# A nanobody against a molybdopterin synthase sulfur carrier subunit

The surface this nanobody covers runs from a patch of β-strands, across a neighboring loop, to the C-terminal tail of its target, the molybdopterin synthase sulfur carrier subunit from Bacteroidota. Every structure and binding effect described here is predicted by computation, not measured.

Target sequence: MEIKYFGEIAEKTNKTNESISMEKQSLFELISYLENEYNILTKDIQIAVNHNLVSKDIDISFEDKDEVAILSPFAGG

Starting nanobody: QVQLQESGGGLVQAGGSLRLSCAASGSISGLLRMDWDRQAPGKQRELVATIGNNGDIYYADSVKGRFTISRDNAKNTVYLQMNSLKPEDTAVYYCNALEFTPDDDLVNYWGQGTQVTVSS

Structure prediction before any mutation:
């Protein structure tokens, strides 16, 4: 799956995008990946799927065509 | 191109209330989030409240329980209800919108600000 990083998140990951392979393409697996790989905490991000913010409390499955973006909850994203 | 117009600022006594409005107009591709920020003299701009296109809401700790952000059903206008105002709430309040462009870039738009002055 393709992930885009914006603003402060792009600075923390030192990249603007990433292609990752996960056996289960899910929101909760993505959140775990970000914490384990970059030490990025759930409270410090917002997640958009196809230009819509999603709740971080409900797991969802991603499709291969989904656009996934990680941004900051602060001004400037 | 998104334009933001704030209104509702003014002078109010401590303990009073004001309601700010922010109308978004122009070529809107897909607003992701709308925020209220503020900047007091000699201080850095700070987040006050945010409302996402999914309806999620966040408040700064300094305003929790006193301020309420809301959006009308068309989602092109957001409001900030400010109750129990204190002199330390004195600032210029800015509306800010975050949207994705058609090219998947994330852009920020700011209004010109509205002054809120709380007298003791």
């Amino acid at each position: 799956m393709e992930i885009k990083y914006f603003g402060e998140i792009a600075e923390k990951t030192n990249k603007t995008n990433e292609s990752i392979s996960m056996e289960k393409q899910s929101l909760f697996e993505l959140i775990s990946y970000l914490e384990n790989e970059y030490n990025i905490l759930t409270k410090d991000i917002q997640i958009a799927v196809n230009h819509n913010l999603v709740s971080k409390d409900i797991d969802i499955s991603f499709e291969d065509k989904d656009e996934v973006a990680i941004l900051s909850p602060f001004a400037g994203g | 191109q998104v334009q933001l117009q704030e209104s509702g600022g003014g002078l109010v006594q401590a303990g009073g209330s004001l309601r700010l409005s922010c109308a978004a107009s122009g070529s809107i591709s897909g607003l992701l989030r709308m925020d209220w920020d503020r900047q007091a003299p000699g201080k850095q701009r700070e987040l006050v409240a945010t409302i996402g296109n999914n309806g999620d809401i966040y408040y700064a700790d300094s305003v929790k329980g006193r301020f309420t952000i809301s959006r009308d059903n068309a989602k092109n206008t957001v409001y900030l209800q400010m109750n129990s105002l204190k002199p330390e709430d004195t600032a210029v309040y800015y509306c800010n919108a975050l949207e994705f462009t058609p090219d998947d870039d994330l852009v920020n738009y700011w209004g010109q600000g509205t002054q809120v002055t709380v007298s003791s």

Numbering is sequential along each chain, rather than by an antibody scheme. Target residues are labeled as such, and all others belong to the binder.

In the starting model, F100 and L106 of CDR3 cover the target's strands, with D104 alongside. L32 of CDR1 and N53 and N54 of CDR2 meet the target's H51–L53 loop, while R33 and framework residues L47 and W110 hold the tail. Each mutant is made from, and compared with, the best design so far, called the incumbent.

## The tail and the edge of the strands

R33N ranks worse. The arginine hydrogen-bonds to target Q46 and the backbone of target S72, P73 and F74, and rests against the proline. Asparagine is probably too short to span these partners, although the mutant cannot be docked reliably enough to tell.

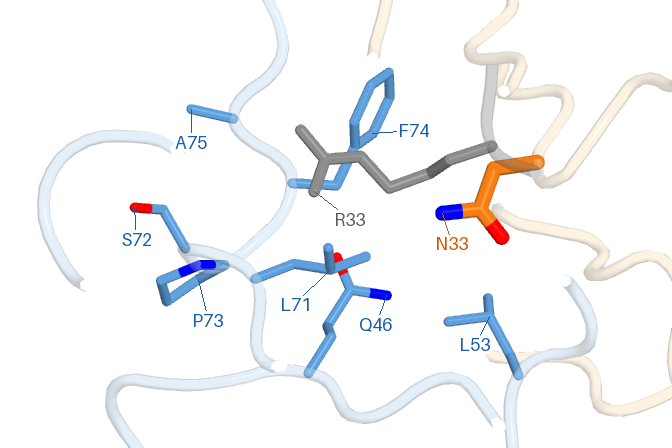
R33N near target Q46 and S72–A75, with the old side chain gray, the new one orange and target residues blue. These views use one predicted model apiece and draw its polar contacts as dashes; the text goes by what most predictions agree on, which may be fewer bonds.

D35K/D104G is strongly disfavored by the calculation. D35 in CDR1 only grazes target A75, whereas D104 forms a salt bridge with target K4 and a hydrogen bond with target H51. The mutant's placement is uncertain, and the loss cannot be assigned to either change.

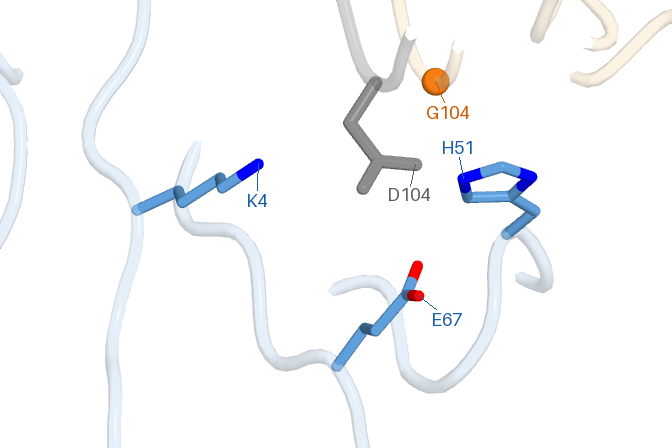
D104G with target K4, H51 and E67, the mutant overlaid on the earlier design's pose.

With D104S alone, predicted binding is improved. The aspartate pairs with target K4 but also lies near the like charge of target E67. Serine gives up the salt bridge, keeps a hydrogen bond to target H51, and adds one to target E67 and a backbone-mediated one to target K4. Replacing a repulsion with a hydrogen bond plausibly outweighs the lost ion pair. This mutant becomes the incumbent.

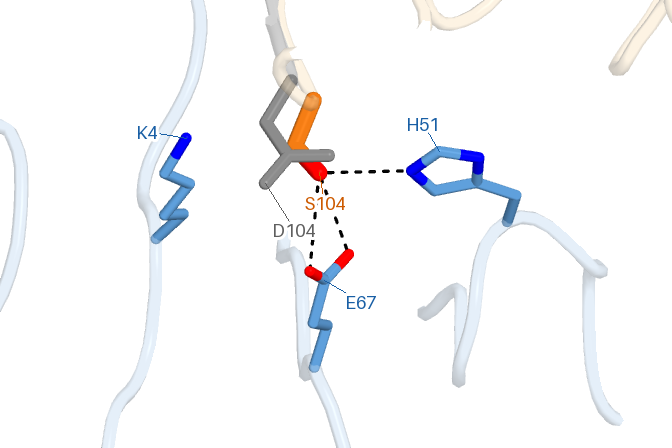
D104S beside target K4, H51 and E67.

T50N, in CDR2, outperforms that incumbent in silico. Threonine merely brushes target P73, while asparagine hydrogen-bonds to its backbone and to target Q46. The amide's extra reach seems to put an idle position to use, and N50 is carried forward.

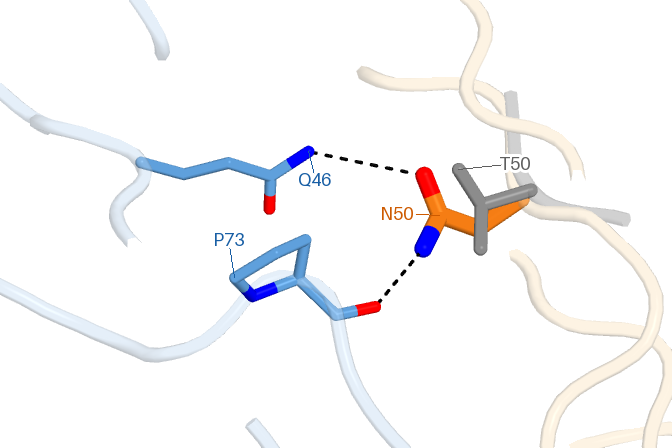
T50N with target Q46 and P73.

The modelled interface deteriorates sharply with N50D. Both hydrogen bonds disappear, and new contacts of R33 with target Q46 and W110 with target A75 do not compensate. Aspartate has nearly the shape of asparagine, but it cannot donate a hydrogen bond to a backbone carbonyl, which likely explains the difference.

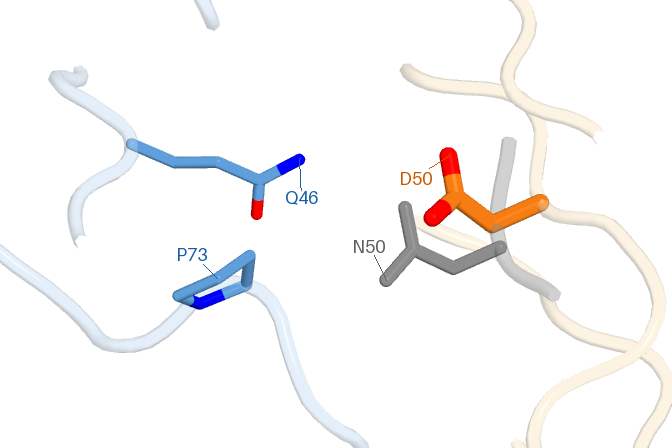
N50D with target Q46 and P73.

## The loop and the face of the strands

L32F/L98Y ranks far worse. L32 lies against target N52 and L53, and phenylalanine trades the first of these for target L71. Position 98 in CDR3 stays at the fringe of the tail. Despite some new contacts elsewhere, N53 and N54 lose their hydrogen bonds to the target loop's backbone. Added bulk may displace them, though either change could be responsible.

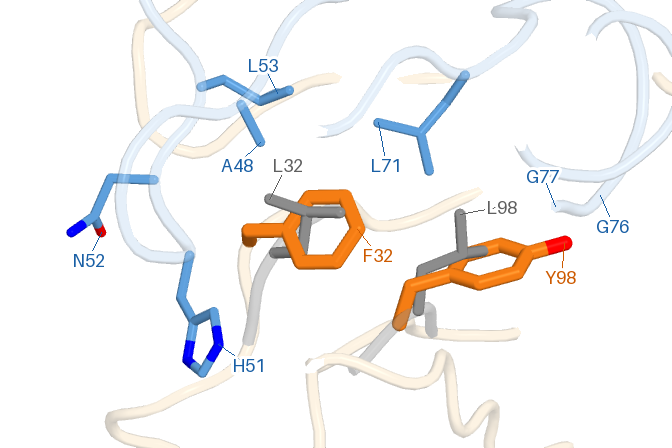
L32F/L98Y among target A48, H51–L53, L71, G76 and G77.

N54Y/F100H underperforms badly in silico. It replaces both an asparagine that hydrogen-bonds to the backbone of target L53 and a phenylalanine seated among target F6, A48, H51 and A69. No dependable model of the complex emerges, so the two effects remain entangled.

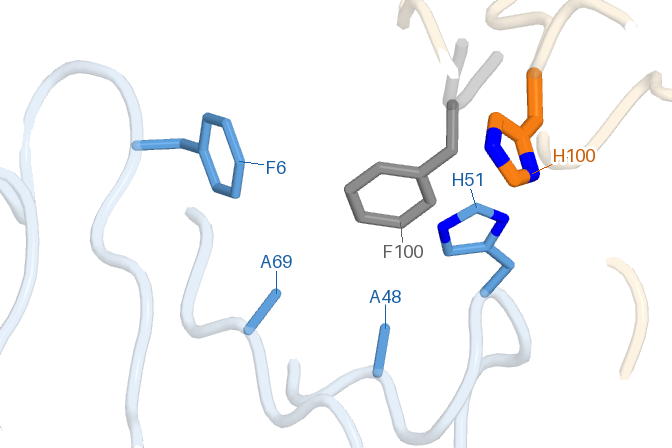
F100H with target F6, A48, H51 and A69, the mutant overlaid on the earlier design's pose.

F100D by itself greatly reduces predicted binding. Aspartate hydrogen-bonds to target H51 but abandons target F6, A48 and A69, and S104 loses its own bond to the histidine. This largely nonpolar patch appears to need a broad hydrophobic side chain over it.

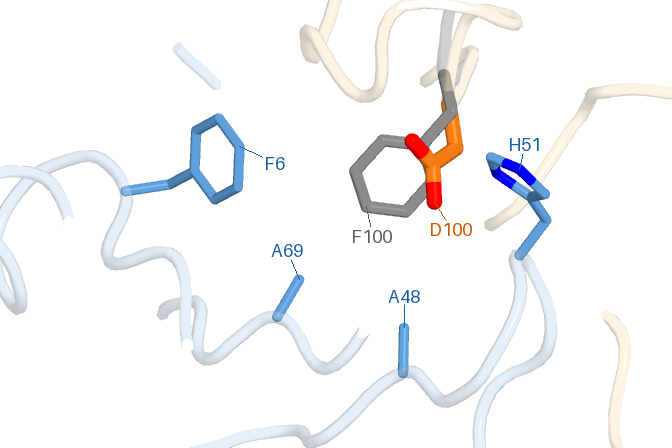
F100D facing target F6, A48, H51 and A69.

## CDR2 between the tail and the loop

Y58W is disfavored by the calculation. The tyrosine lies against target P73 and F74, whereas tryptophan keeps only the proline. The larger ring system may fit this stretch of tail less well.

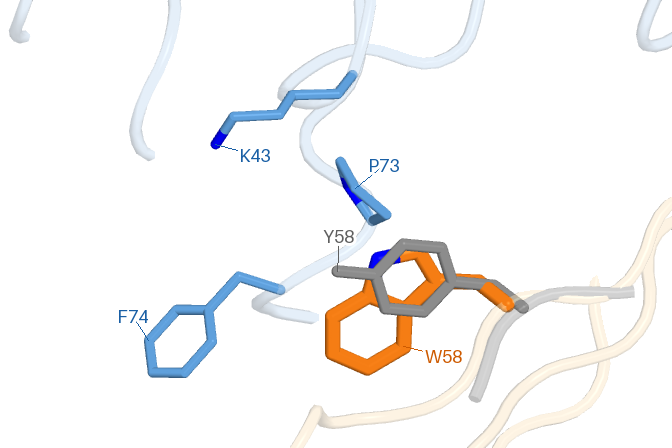
Y58W near target K43, P73 and F74.

N54H ranks worse than the incumbent. Histidine leans on target N52, giving up both the contact with target L53 and the hydrogen bond to its backbone. Although polar, the ring seems unable to reproduce the amide's geometry.

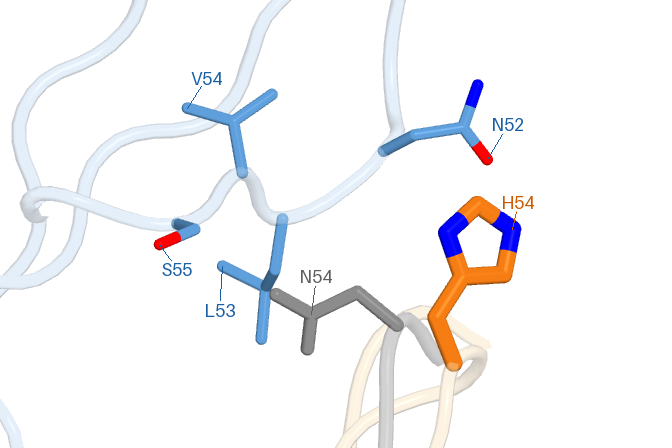
N54H along target N52–S55.

The modelled interface improves with Y58F/E99V. Phenylalanine meets target P73 and F74 just as tyrosine does, and position 99 in CDR3 has no persistent target contact before or after. The contacts therefore do not explain the gain, and neither change can claim it alone. Both enter the incumbent.

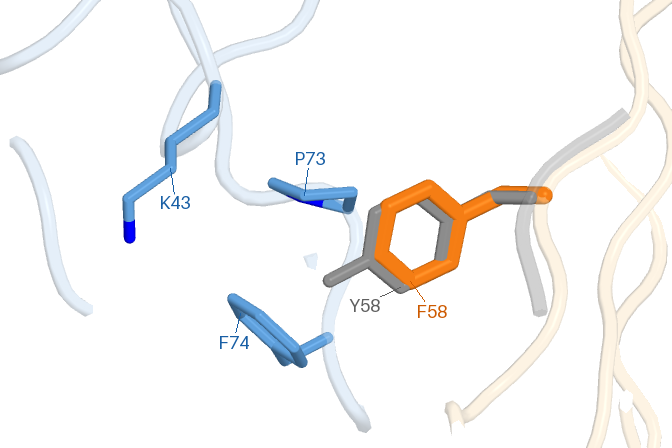
Y58F near target K43, P73 and F74.

## CDR3 on the strands

F100T/L106I underperforms in silico. Like aspartate, threonine at 100 hydrogen-bonds to target H51 and leaves the nonpolar patch, while isoleucine at 106 still reaches target F6. S104 loses its bonds to target K4 and H51, and R33 its bond to the backbone of target F74. The missing ring is a reasonable suspect, but it is not tested separately here.

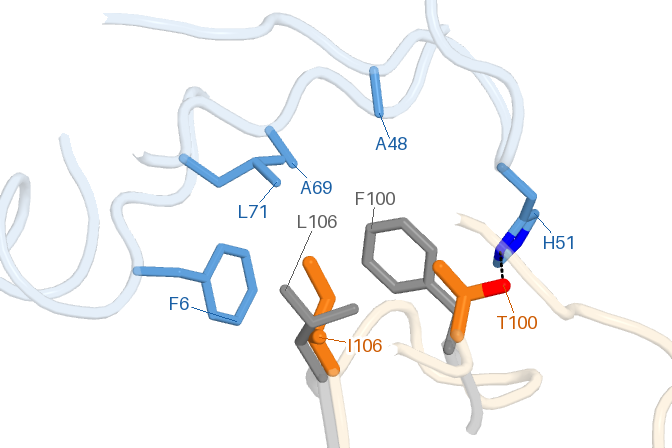
F100T/L106I over target F6, A48, H51, A69 and L71.

Predicted binding falls steeply with L106T. Threonine still touches target F6, yet hydrogen bonds are lost between R33 and the backbone of target F74, and between the backbone of D103 and target K4. A smaller, more polar side chain may support CDR3 less well against the strands.

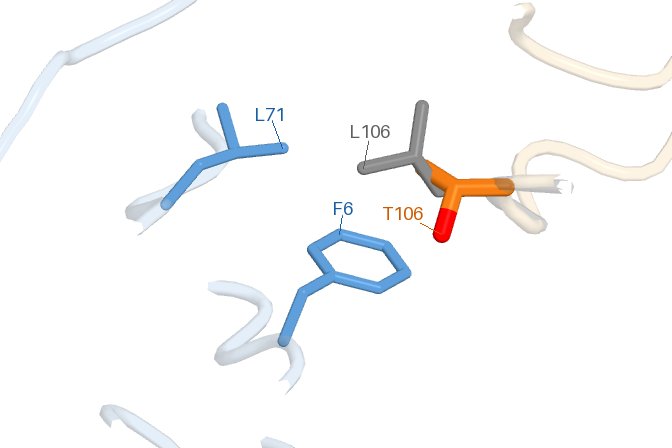
L106T beside target F6 and L71.

## CDR2 and the backbone of the loop

N53G/T101L is heavily disfavored by the calculation. N53 hydrogen-bonds to target N52 and the backbone of target H51 and L53, and glycine keeps none of these bonds. Position 101 in CDR3 only skims target H51 in either form. The binder shifts, bringing S29 to target H51 and taking L32 away from target N52, L53 and L71.

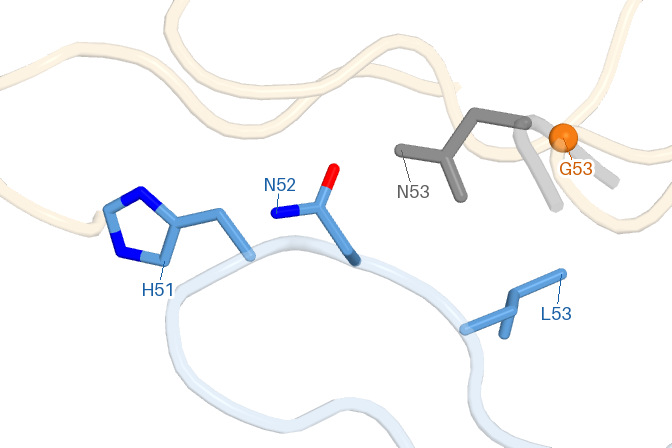
N53G at target H51, N52 and L53.

N53A/N96H also ranks far worse. Alanine makes no lasting target contact, position 96 in CDR3 remains marginal to target G76, and D103 loses its backbone bond to target K4. Both mutants at 53 carry a second change, but their shared loss suggests that the asparagine anchors CDR2.

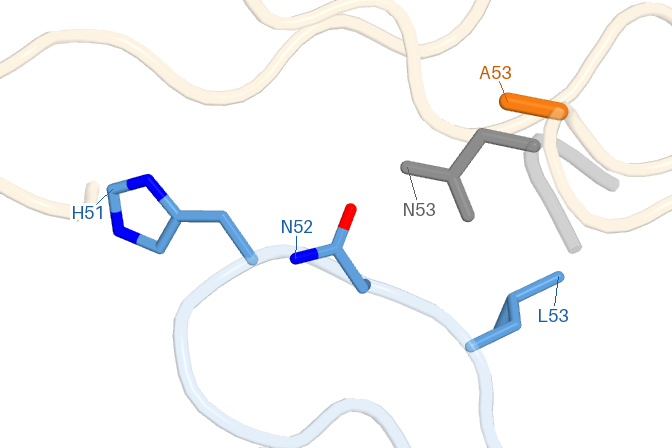
N53A at target H51, N52 and L53.

With D56T/F58Y, the modelled interface deteriorates markedly. Position 56 loses its faint contact with target V54 and S55, and the restored tyrosine meets target G76 instead of P73 and F74. F100 also leaves target A69, and D103 loses its bond to target K4. Since tyrosine sits against target P73 and F74 in an earlier incumbent, its hydroxyl alone is not an obvious explanation.

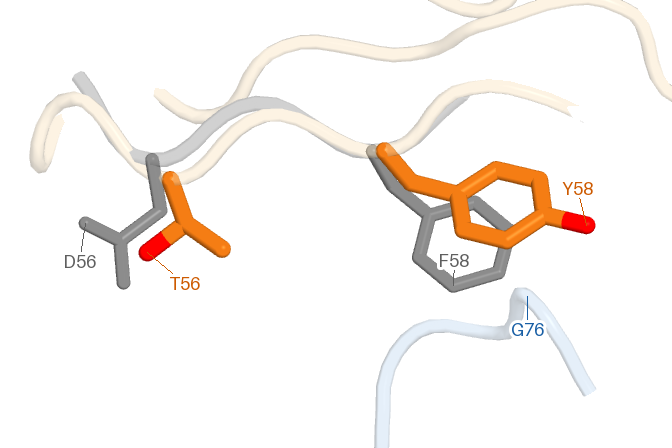
D56T/F58Y with target G76, the old binder overlaid on the new pose.

N54L performs much worse in silico. Leucine touches target L53 and V54, but its side chain cannot hydrogen-bond to the loop's backbone. The binder shifts, with L32 leaving target N52 and L71, and R33 losing its bond to target Q46. As with histidine, packing seems a poor substitute for the asparagine's hydrogen bond.

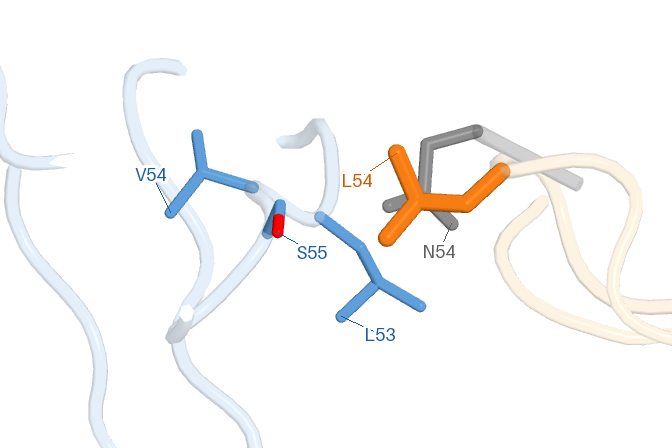
N54L along target L53, V54 and S55.

## The whole interface

The best design overall is T50N/Y58F/E99V/D104S. It ranks far better than the start, and its interface is predicted with confidence.

Final nanobody: QVQLQESGGGLVQAGGSLRLSCAASGSISGLLRMDWDRQAPGKQRELVANIGNNGDIFYADSVKGRFTISRDNAKNTVYLQMNSLKPEDTAVYYCNALVFTPDSDLVNYWGQGTQVTVSS

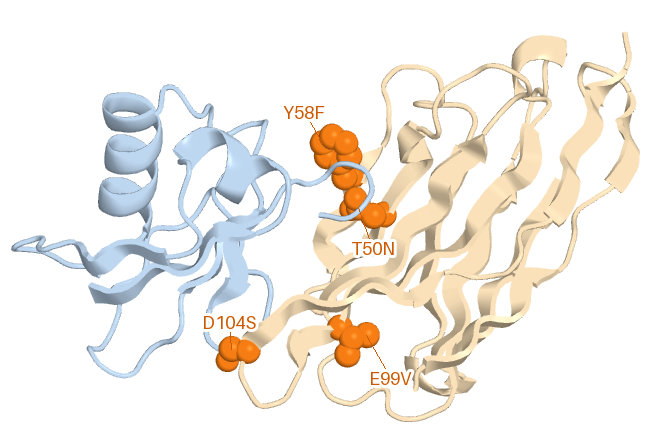
The final complex, with the target pale blue, the binder pale orange and side chains that differ from the start as orange spheres.

On the target's strands, the predictions favor hydrophobic cover: phenylalanine at 100 over target F6, A48, H51 and A69, with leucine at 106 alongside. At the edge, they prefer a small neutral hydroxyl at 104, where aspartate meets target E67 as well as target K4.

Along the target's H51–L53 loop, they favor asparagines at 53 and 54 that hydrogen-bond to its backbone, next to leucine at 32. At the tail, they favor the long arginine at 33, a neutral amide at 50 bonded to the backbone of target P73, and a single aromatic ring at 58 against target P73 and F74. Phenylalanine at 58 and valine at 99 are supported only as a pair.

The calculations argue against shortening R33, placing an acid at 50, enlarging the ring at 58, putting small polar residues at 100 or 106, and trading the loop's hydrogen bonds for extra packing.